Fitting a minibinder to an HxlR family regulator

This site on a bacterial HxlR family transcriptional regulator poses a problem of mixed chemistry. Arginines and a lysine lie among prolines, tyrosines and exposed backbone, so a binder has to cope with positive charge, nonpolar surface and hydrogen-bonding groups in one small area.

The target's sequence is: MSKKKDLAPQCSIDYGFQRIGGKHKGRIIWHLSHGLLRYGQLRKAVTGIAPKMLTQALRELEDDGLIKRYEYIELPPRVEYELTDSGRELLPFIKLLGDWATKEMARLNIPSMHVPRYKPGILNESATSHTNTSSPVAAAVEV

The starting binder, with 64 residues and three helices, is: MSTYEKMKALFEEIVAEAKASGKYTEEELHARVSEAFAELAAKNPDYDADWEGVFFDRVEKEFK

In silico complex, binder last:
């Protein structure tokens, strides 16, 4: 239950997992990929996370320079989070992990509890269908 | 009292009780506060989960 990274990293891979290891940090980073979120929005987005685990993960991510925390001087207080440039650089890794996991779940017949946004054959763009950029950029590669 | 002020008062009461008893681990305090806030939210439509973070940050500080 220690919140501190108390070991000198043995290599760059060890350093990386010391930053984002565990069940929750990758999910938090992924949800912040869409922009700045308030604490309550993260609470809802990272389904099943206990409040203590969210708070601890957010503090560790902030201490590691992967997210920024903005606390506004107002009552009731408002706290918001966003990825730093360093944190955003982890998104391709998290995407690759998700791609691997999708293949593995299919191979093992493990069903998803809901439709993932990166499910093959569904482009993320179509979910935001109106107003903004009408970019037909299909970044997803089904293979 | 506003819902935020109720929330703060409830948090302070729970923390004081935990310190007096000496029985709460940090995890148990988090759980106790989380349950209390859930009950408050059920009774107060203007409850905002955004406020929770500052109190859980303080839980860590109380045990560190």
């Amino acid at each position: 239950m220690s919140k501190k990274k108390d070991l000198a990293p043995q290599c760059s891979i060890d350093y990386g997992f010391q930053r984002i290891g565990g069940k929750h940090k990758g999910r938090i980073i992924w949800h912040l990929s869409h922009g700045l979120l308030r604490y309550g929005q993260l609470r809802k987005a990272v389904t099943g996370i206990a409040p203590k685990m969210l708070t601890q993960a957010l503090r560790e991510l902030e201490d590691d320079g992967l997210i920024k925390r903005y606390e506004y001087i107002e009552l009731p207080p408002r706290v918001e989070y966003e990825l730093t440039d360093s944190g955003r650089e982890l998104l391709p890794f998290i995407k690759l992990l998700g791609d691997w996991a999708t293949k593995e779940m299919a191979r093992l017949n493990i069903p998803s509890m809901h439709v993932p946004r990166y499910k093959p054959g569904i482009l993320n763009e179509s979910a935001t269908s109106h107003t903004n950029t009408s970019s037909p950029v299909a970044a997803a590669v089904e293979v | 009292m506003s819902t935020y002020e109720k929330m703060k008062a409830l948090f302070e009461e729970i923390v004081a009780e935990a310190k007096a008893s000496g029985k709460y681990t940090e995890e148990e305090l988090h759980a106790r506060v989380s349950e209390a806030f859930a009950e408050l939210a059920a009774k107060n439509p203007d409850y905002d989960a955004d406020w929770e973070g500052v109190f859980f940050d303080r839980v860590e500080k109380e045990f560190k």

The structures here are computed, as is every verdict on whether a swap helps, harms or leaves binding alone; nothing has been measured. Each variant is compared with the parent, the best design up to that point, and replaces it only by improving on it.

What does tryptophan in place of Glu27, on the binder's second helix, do? The modelled interface is about as good as before. The glutamate formed a salt bridge with the target's Lys52, whereas the ring lies against that lysine and the adjacent Met53. The binder's Glu26 takes over the bridge, which may explain the even result. The parent stays.

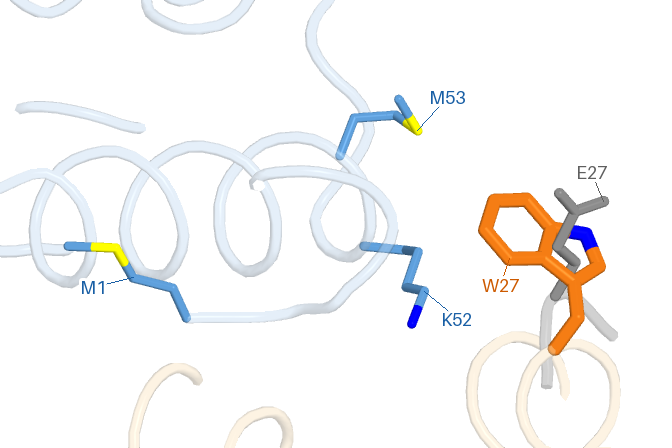
Tryptophan in place of Glu27 near the target's Met1, Lys52 and Met53, with the old side chain gray, the new one orange and target residues blue. Here and below, any dashes link polar atoms that lie close in one sampled model; a bond that most other predictions lack is treated as absent in the text.

How about threonine in place of Asp57, on the third helix? Again the modelled interface holds level, and the parent is unchanged. Salt bridges to the target's Arg59 and Arg69 give way to a hydrogen bond with Arg69, suggesting that the short aspartate gains little from its charge.

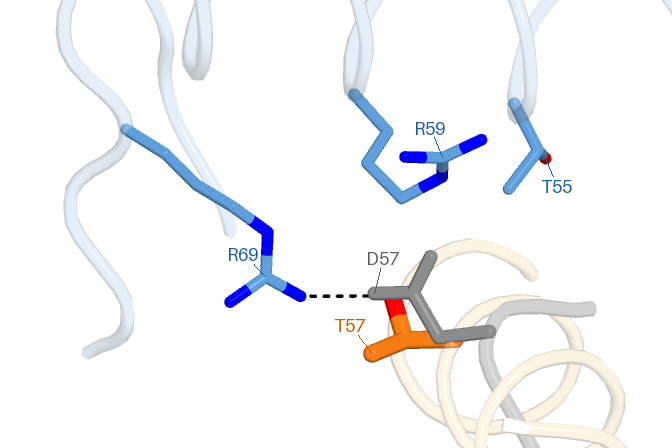
Threonine in place of Asp57, with the target's Thr55, Arg59 and Arg69.

What happens with glutamate in place of both Tyr4, on the first helix, and Trp51, on the third? The modelled interface deteriorates, so both swaps are dropped. Tyr4 covered the target's Pro76 and Pro77, and Trp51 rested on Pro76, but the variant cannot be placed reliably. Carboxylates are probably poor partners for proline rings, though neither swap can be blamed individually.

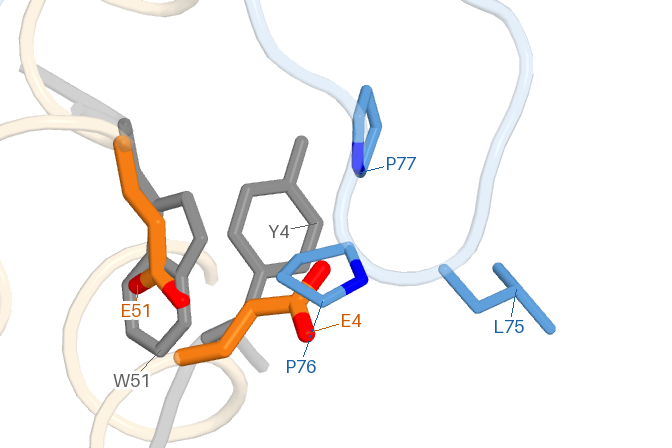
Glutamates in place of Tyr4 and Trp51, with the target's Leu75, Pro76 and Pro77.

And arginine in place of Phe56, on the third helix? It makes little difference to the modelled interface and is not kept. Arginine preserves the packing against the target's Pro51 and Thr55, perhaps helped by its flat tip, but brings positive charge near the target's Arg43. Meanwhile the binder's Glu60 meets the target's Thr55, and Glu27 loses its salt bridge.

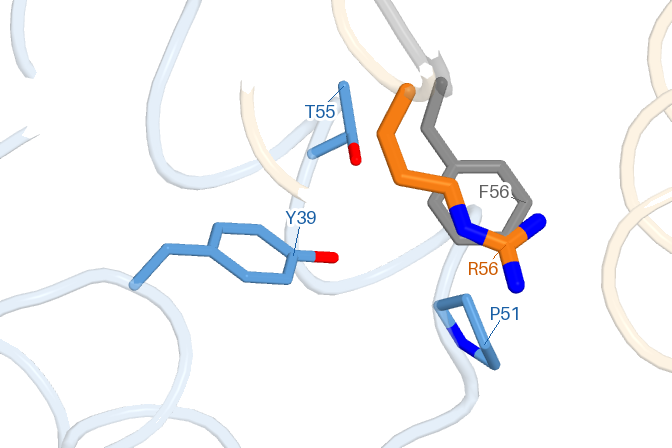
Arginine in place of Phe56, with the target's Tyr39, Pro51 and Thr55.

What comes of glutamate in place of Asp57? The modelled interface improves, making this the new parent. The side chain gives up the target's Arg59, keeps the salt bridge with Arg69 and adds a hydrogen bond to Tyr81. One extra methylene seems to let the carboxylate reach both of these strand residues.

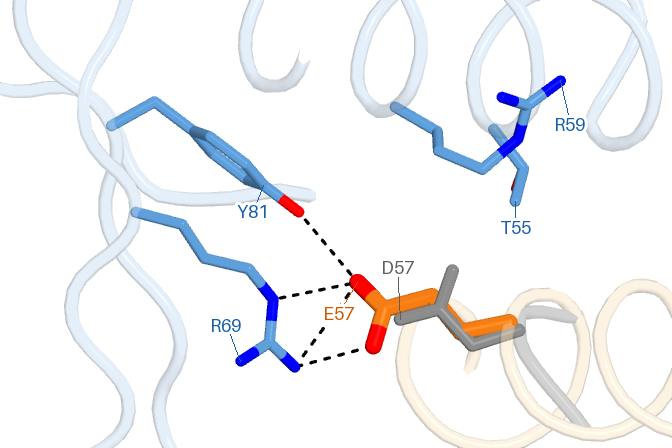
Glutamate in place of Asp57, with the target's Thr55, Arg59, Arg69 and Tyr81.

How does leucine in place of Glu52, on the third helix, fare? The modelled interface deteriorates, and glutamate stays. Both side chains lie against the target's Tyr39, but leucine can only lean on Arg43 where glutamate formed a salt bridge. Nonpolar contact is apparently no substitute for that pairing.

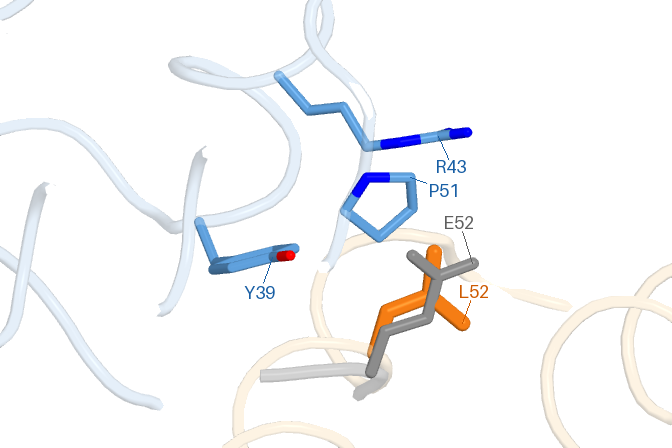
Leucine in place of Glu52, with the target's Tyr39, Arg43 and Pro51.

What about aspartate in place of both Glu26, on the second helix, and Phe56? The modelled interface deteriorates sharply, and the pair is discarded. No dependable binding arrangement emerges. Glu26 had no consistent target contact, while Phe56 covered the target's Pro51 and Thr55, so losing the ring is the likelier cause, although the swaps are not tested apart.

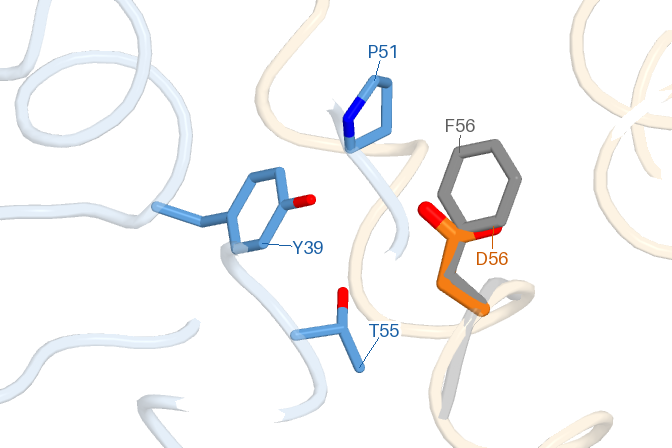
Aspartate in place of Phe56, with the target's Tyr39, Pro51 and Thr55.

What follows from tyrosine in place of Phe56 together with glutamine in place of Lys64, the binder's last residue? Together they improve the modelled interface, and both enter the parent. Tyrosine retains the packing on the target's Pro51 and Thr55. Lys64 put a like charge near the target's Arg59, whereas neutral glutamine makes no lasting contact. The gain could come from the new hydroxyl, from reduced repulsion or from both.

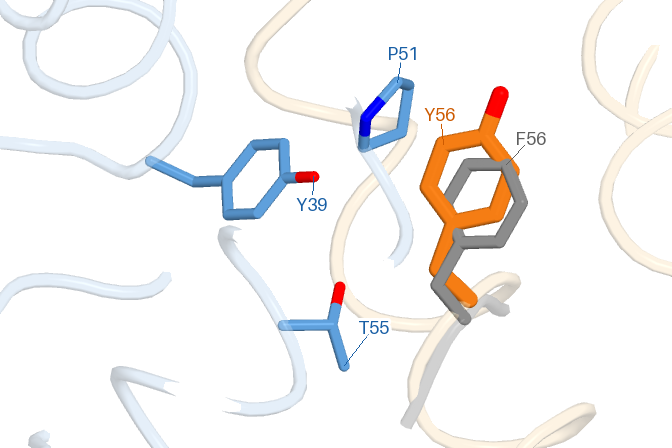
Tyrosine in place of Phe56, with the target's Tyr39, Pro51 and Thr55.

Where does isoleucine in place of Glu60, on the third helix, lead? To a large deterioration of the modelled interface, so it is left behind. In this parent the glutamate only grazes the target's Thr55, Gln56 and Arg59. Isoleucine packs against the first two, while the binder's Glu26 bridges to the target's Lys52 and Glu57 meets Thr55. These added contacts do not explain the loss; removing a negative charge near Arg59 might.

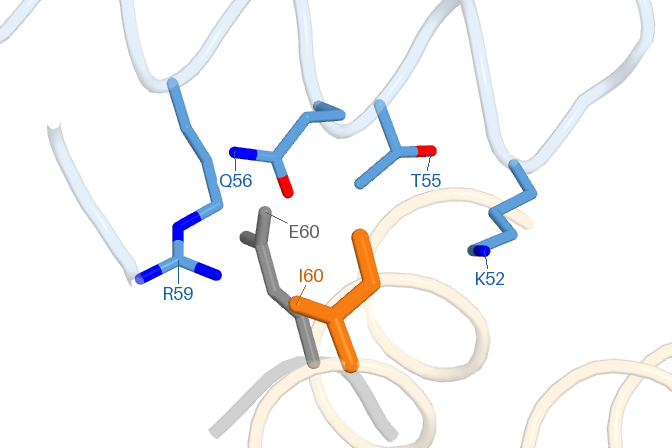
Isoleucine in place of Glu60, with the target's Lys52, Thr55, Gln56 and Arg59.

What is the effect of tyrosine in place of Glu57? The modelled interface deteriorates, and the parent keeps its glutamate. A ring resting on the target's Arg69 replaces the salt bridge. Since uncharged threonine earlier matched aspartate, the trouble may be bulk as well as lost charge.

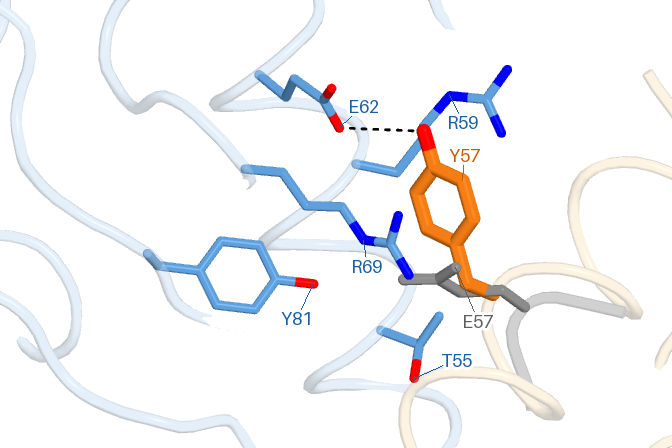
Tyrosine in place of Glu57, with the target's Thr55, Arg59, Glu62, Arg69 and Tyr81.

How does the third helix take asparagine in place of Asp50? The modelled interface improves, and the swap is carried forward. Asparagine loses the salt bridge with the target's Arg38 but still packs against it, and it hydrogen bonds to the backbone of both Gly40 and Gln41, where aspartate reached only Gly40. The binder's Tyr56 also gains contact with the target's Tyr39. Matching the backbone appears to matter more here than pairing charges.

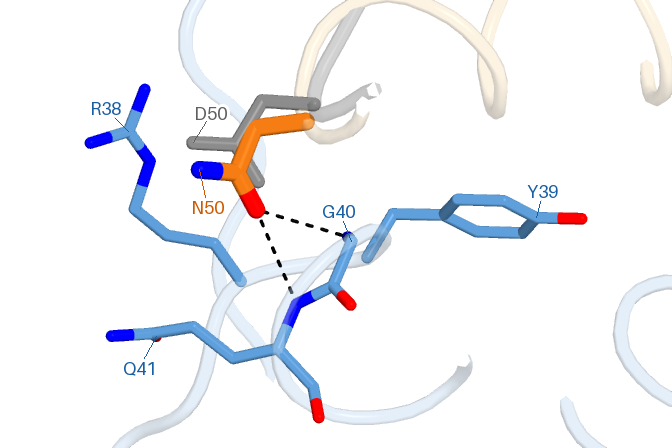
Asparagine in place of Asp50, with the target's Arg38, Tyr39, Gly40 and Gln41.

What does phenylalanine in place of His30, on the second helix, bring? An improvement in the modelled interface, and with it a new parent. Histidine touched only the target's Lys52, while phenylalanine spans Pro51, Lys52 and Thr55, and the binder's Glu27 regains its bridge to Lys52. The larger, less polar ring plausibly suits the hydrocarbon parts of those three residues.

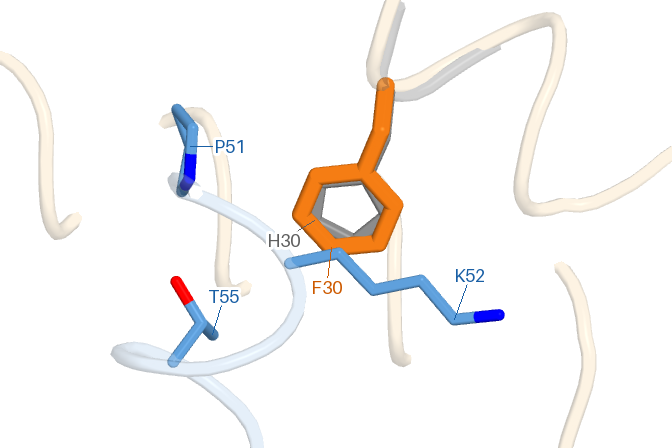
Phenylalanine in place of His30, with the target's Pro51, Lys52 and Thr55.

What about tyrosine in place of Asn50? The modelled interface deteriorates badly, so asparagine remains. Tyrosine still touches the target's Arg38, but the hydrogen bonds to the backbone of Gly40 and Gln41 vanish. Its hydroxyl probably sits too far out to stand in for a compact amide.

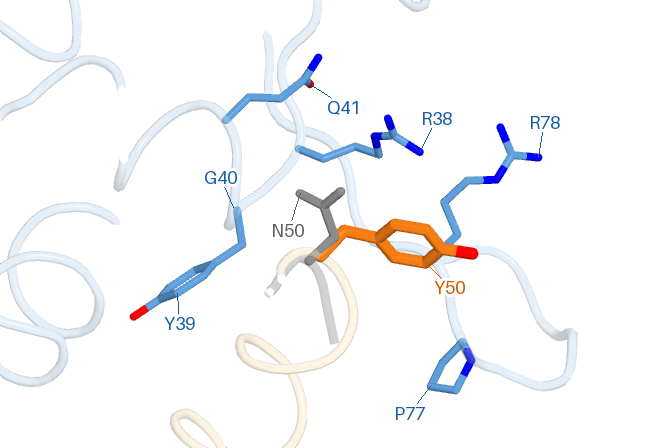
Tyrosine in place of Asn50, with the target's Arg38, Tyr39, Gly40, Gln41, Pro77 and Arg78.

And leucine in place of Asn50, combined with glutamate in place of Asp48 in the preceding loop? This brings a steep deterioration of the modelled interface, and neither is adopted. The variant's position on the target becomes uncertain. Asp48 merely brushed the target's Arg38, and leucine's side chain cannot make asparagine's hydrogen bonds, so suspicion falls on position 50 without clearing the other swap.

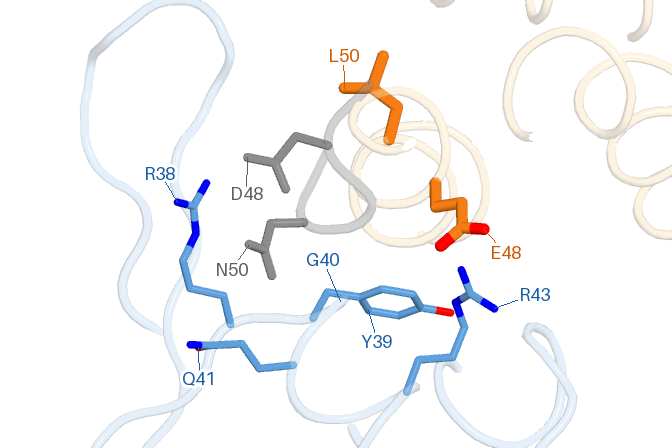
Leucine in place of Asn50 and glutamate in place of Asp48, laid onto the parent's pose beside the target's Arg38, Tyr39, Gly40, Gln41 and Arg43.

What happens with arginine in place of Glu60? The modelled interface deteriorates severely, and the swap is set aside. In the current parent Glu60 forms a salt bridge with the target's Arg59, which now faces another positive charge. The binder's Glu57 switches to Arg59, abandoning the target's Arg69 and Tyr81. Taken with the isoleucine result, this points to a need for negative charge at position 60.

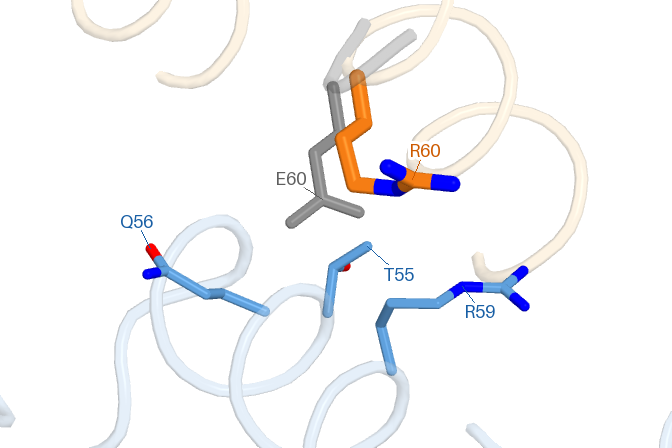
Arginine in place of Glu60, with the target's Thr55, Gln56 and Arg59.

How does lysine in place of Glu27 compare? The modelled interface is essentially unchanged, as is the parent. The salt bridge with the target's Lys52 disappears, and the new lysine hardly reaches that residue. As tryptophan also suggested, this bridge looks dispensable.

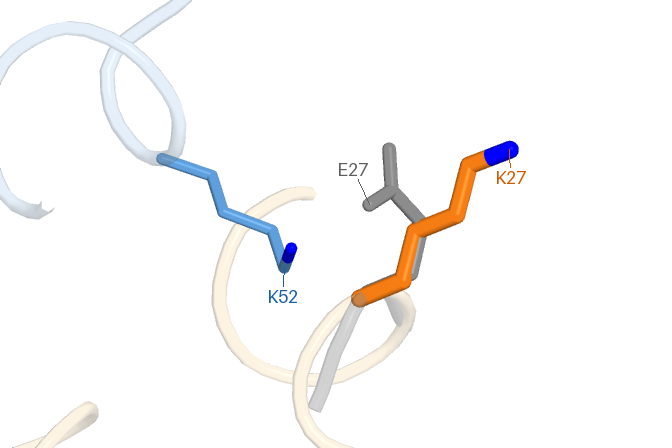
Lysine in place of Glu27, with the target's Lys52.

What does phenylalanine in place of Glu52 do? The modelled interface deteriorates greatly, and glutamate is retained. The ring keeps contact with the target's Tyr39 but makes none with Arg43. Both nonpolar swaps here sacrifice the salt bridge, and phenylalanine may cost more because it also lacks leucine's packing on the arginine.

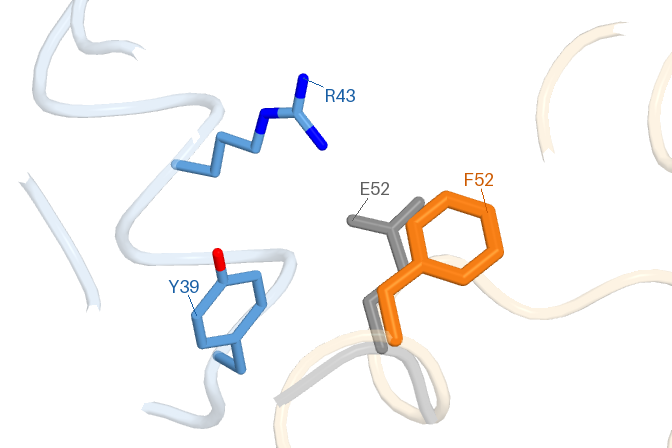
Phenylalanine in place of Glu52, with the target's Tyr39 and Arg43.

What comes of lysine in place of Tyr56? There is a major deterioration in the modelled interface, so tyrosine stays. The ring covered the target's Tyr39, Pro51 and Thr55, and the variant finds no convincing way to dock. Arginine was tolerated in an earlier parent, so positive charge alone is an unlikely explanation; lysine may lack the broad, flat surface that the other residues offer.

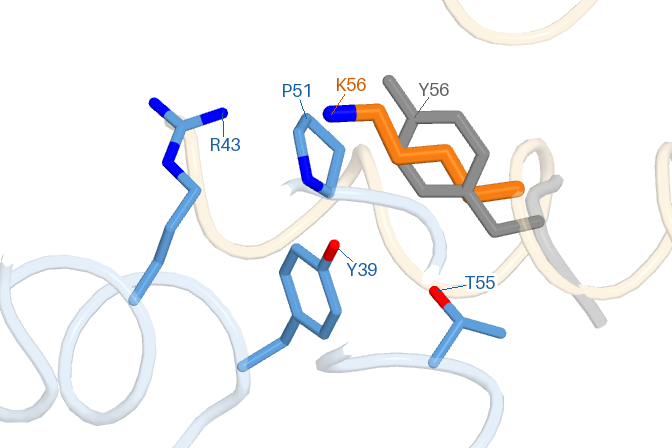
Lysine in place of Tyr56, with the target's Tyr39, Arg43, Pro51 and Thr55.

How about proline in place of Ala49, at the start of the third helix? The modelled interface neither improves nor deteriorates appreciably, and alanine is kept. Both residues only skim the target's Tyr39, Gly40 and Arg43, and a helix's first turn generally accommodates proline.

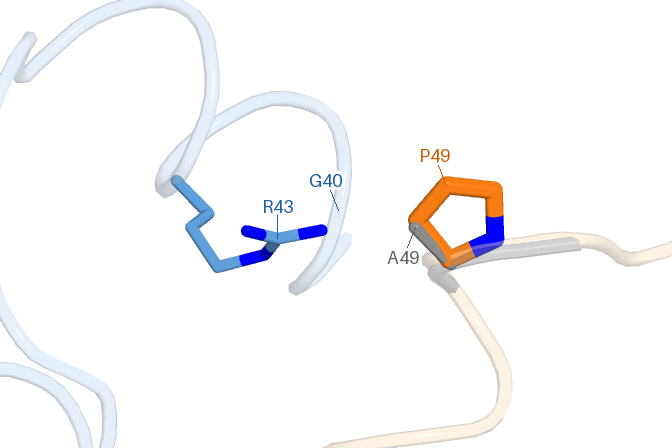
Proline in place of Ala49, with the target's Gly40 and Arg43.

The best design overall is therefore the parent carrying Phe30, Asn50, Tyr56, Glu57 and Gln64. Its modelled interface is confidently placed and greatly improved over the start.

Its sequence is: MSTYEKMKALFEEIVAEAKASGKYTEEELFARVSEAFAELAAKNPDYDANWEGVFYERVEKEFQ

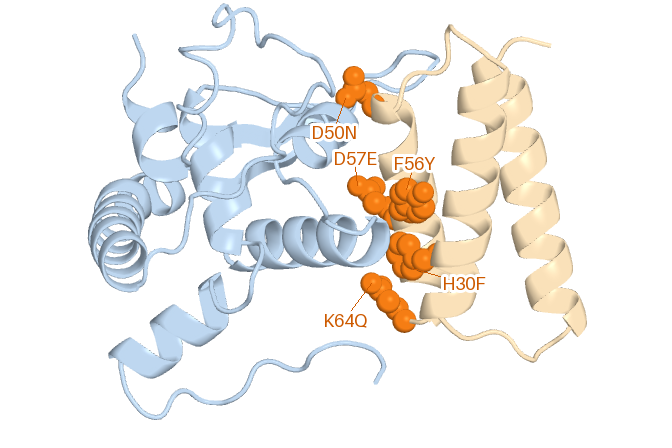
The final complex, with the target pale blue, the binder pale orange and side chains that differ from the start as orange spheres.

For this target, the predictions favor aromatic cover on the nonpolar patches. The binder's Phe30 and Tyr56 share the target's Pro51 and Thr55, while Tyr4, Trp51 and Val54 lie over the target's Pro76 and Pro77. At binder position 50 they favor a small polar side chain, with asparagine the best tried, that can hydrogen bond to the backbone of the target's Gly40 and Gln41.

They also favor three glutamates on the binder's third helix: Glu52 for the target's Arg43, Glu57 for its Arg69 and Tyr81, and Glu60 for its Arg59. Binder position 27 is permissive, and position 49 accepts proline. The predictions argue against nonpolar residues at 52 or 60, arginine at 60, tyrosine at 50 or 57, lysine at 56, and acids replacing the rings at 4 and 51 together.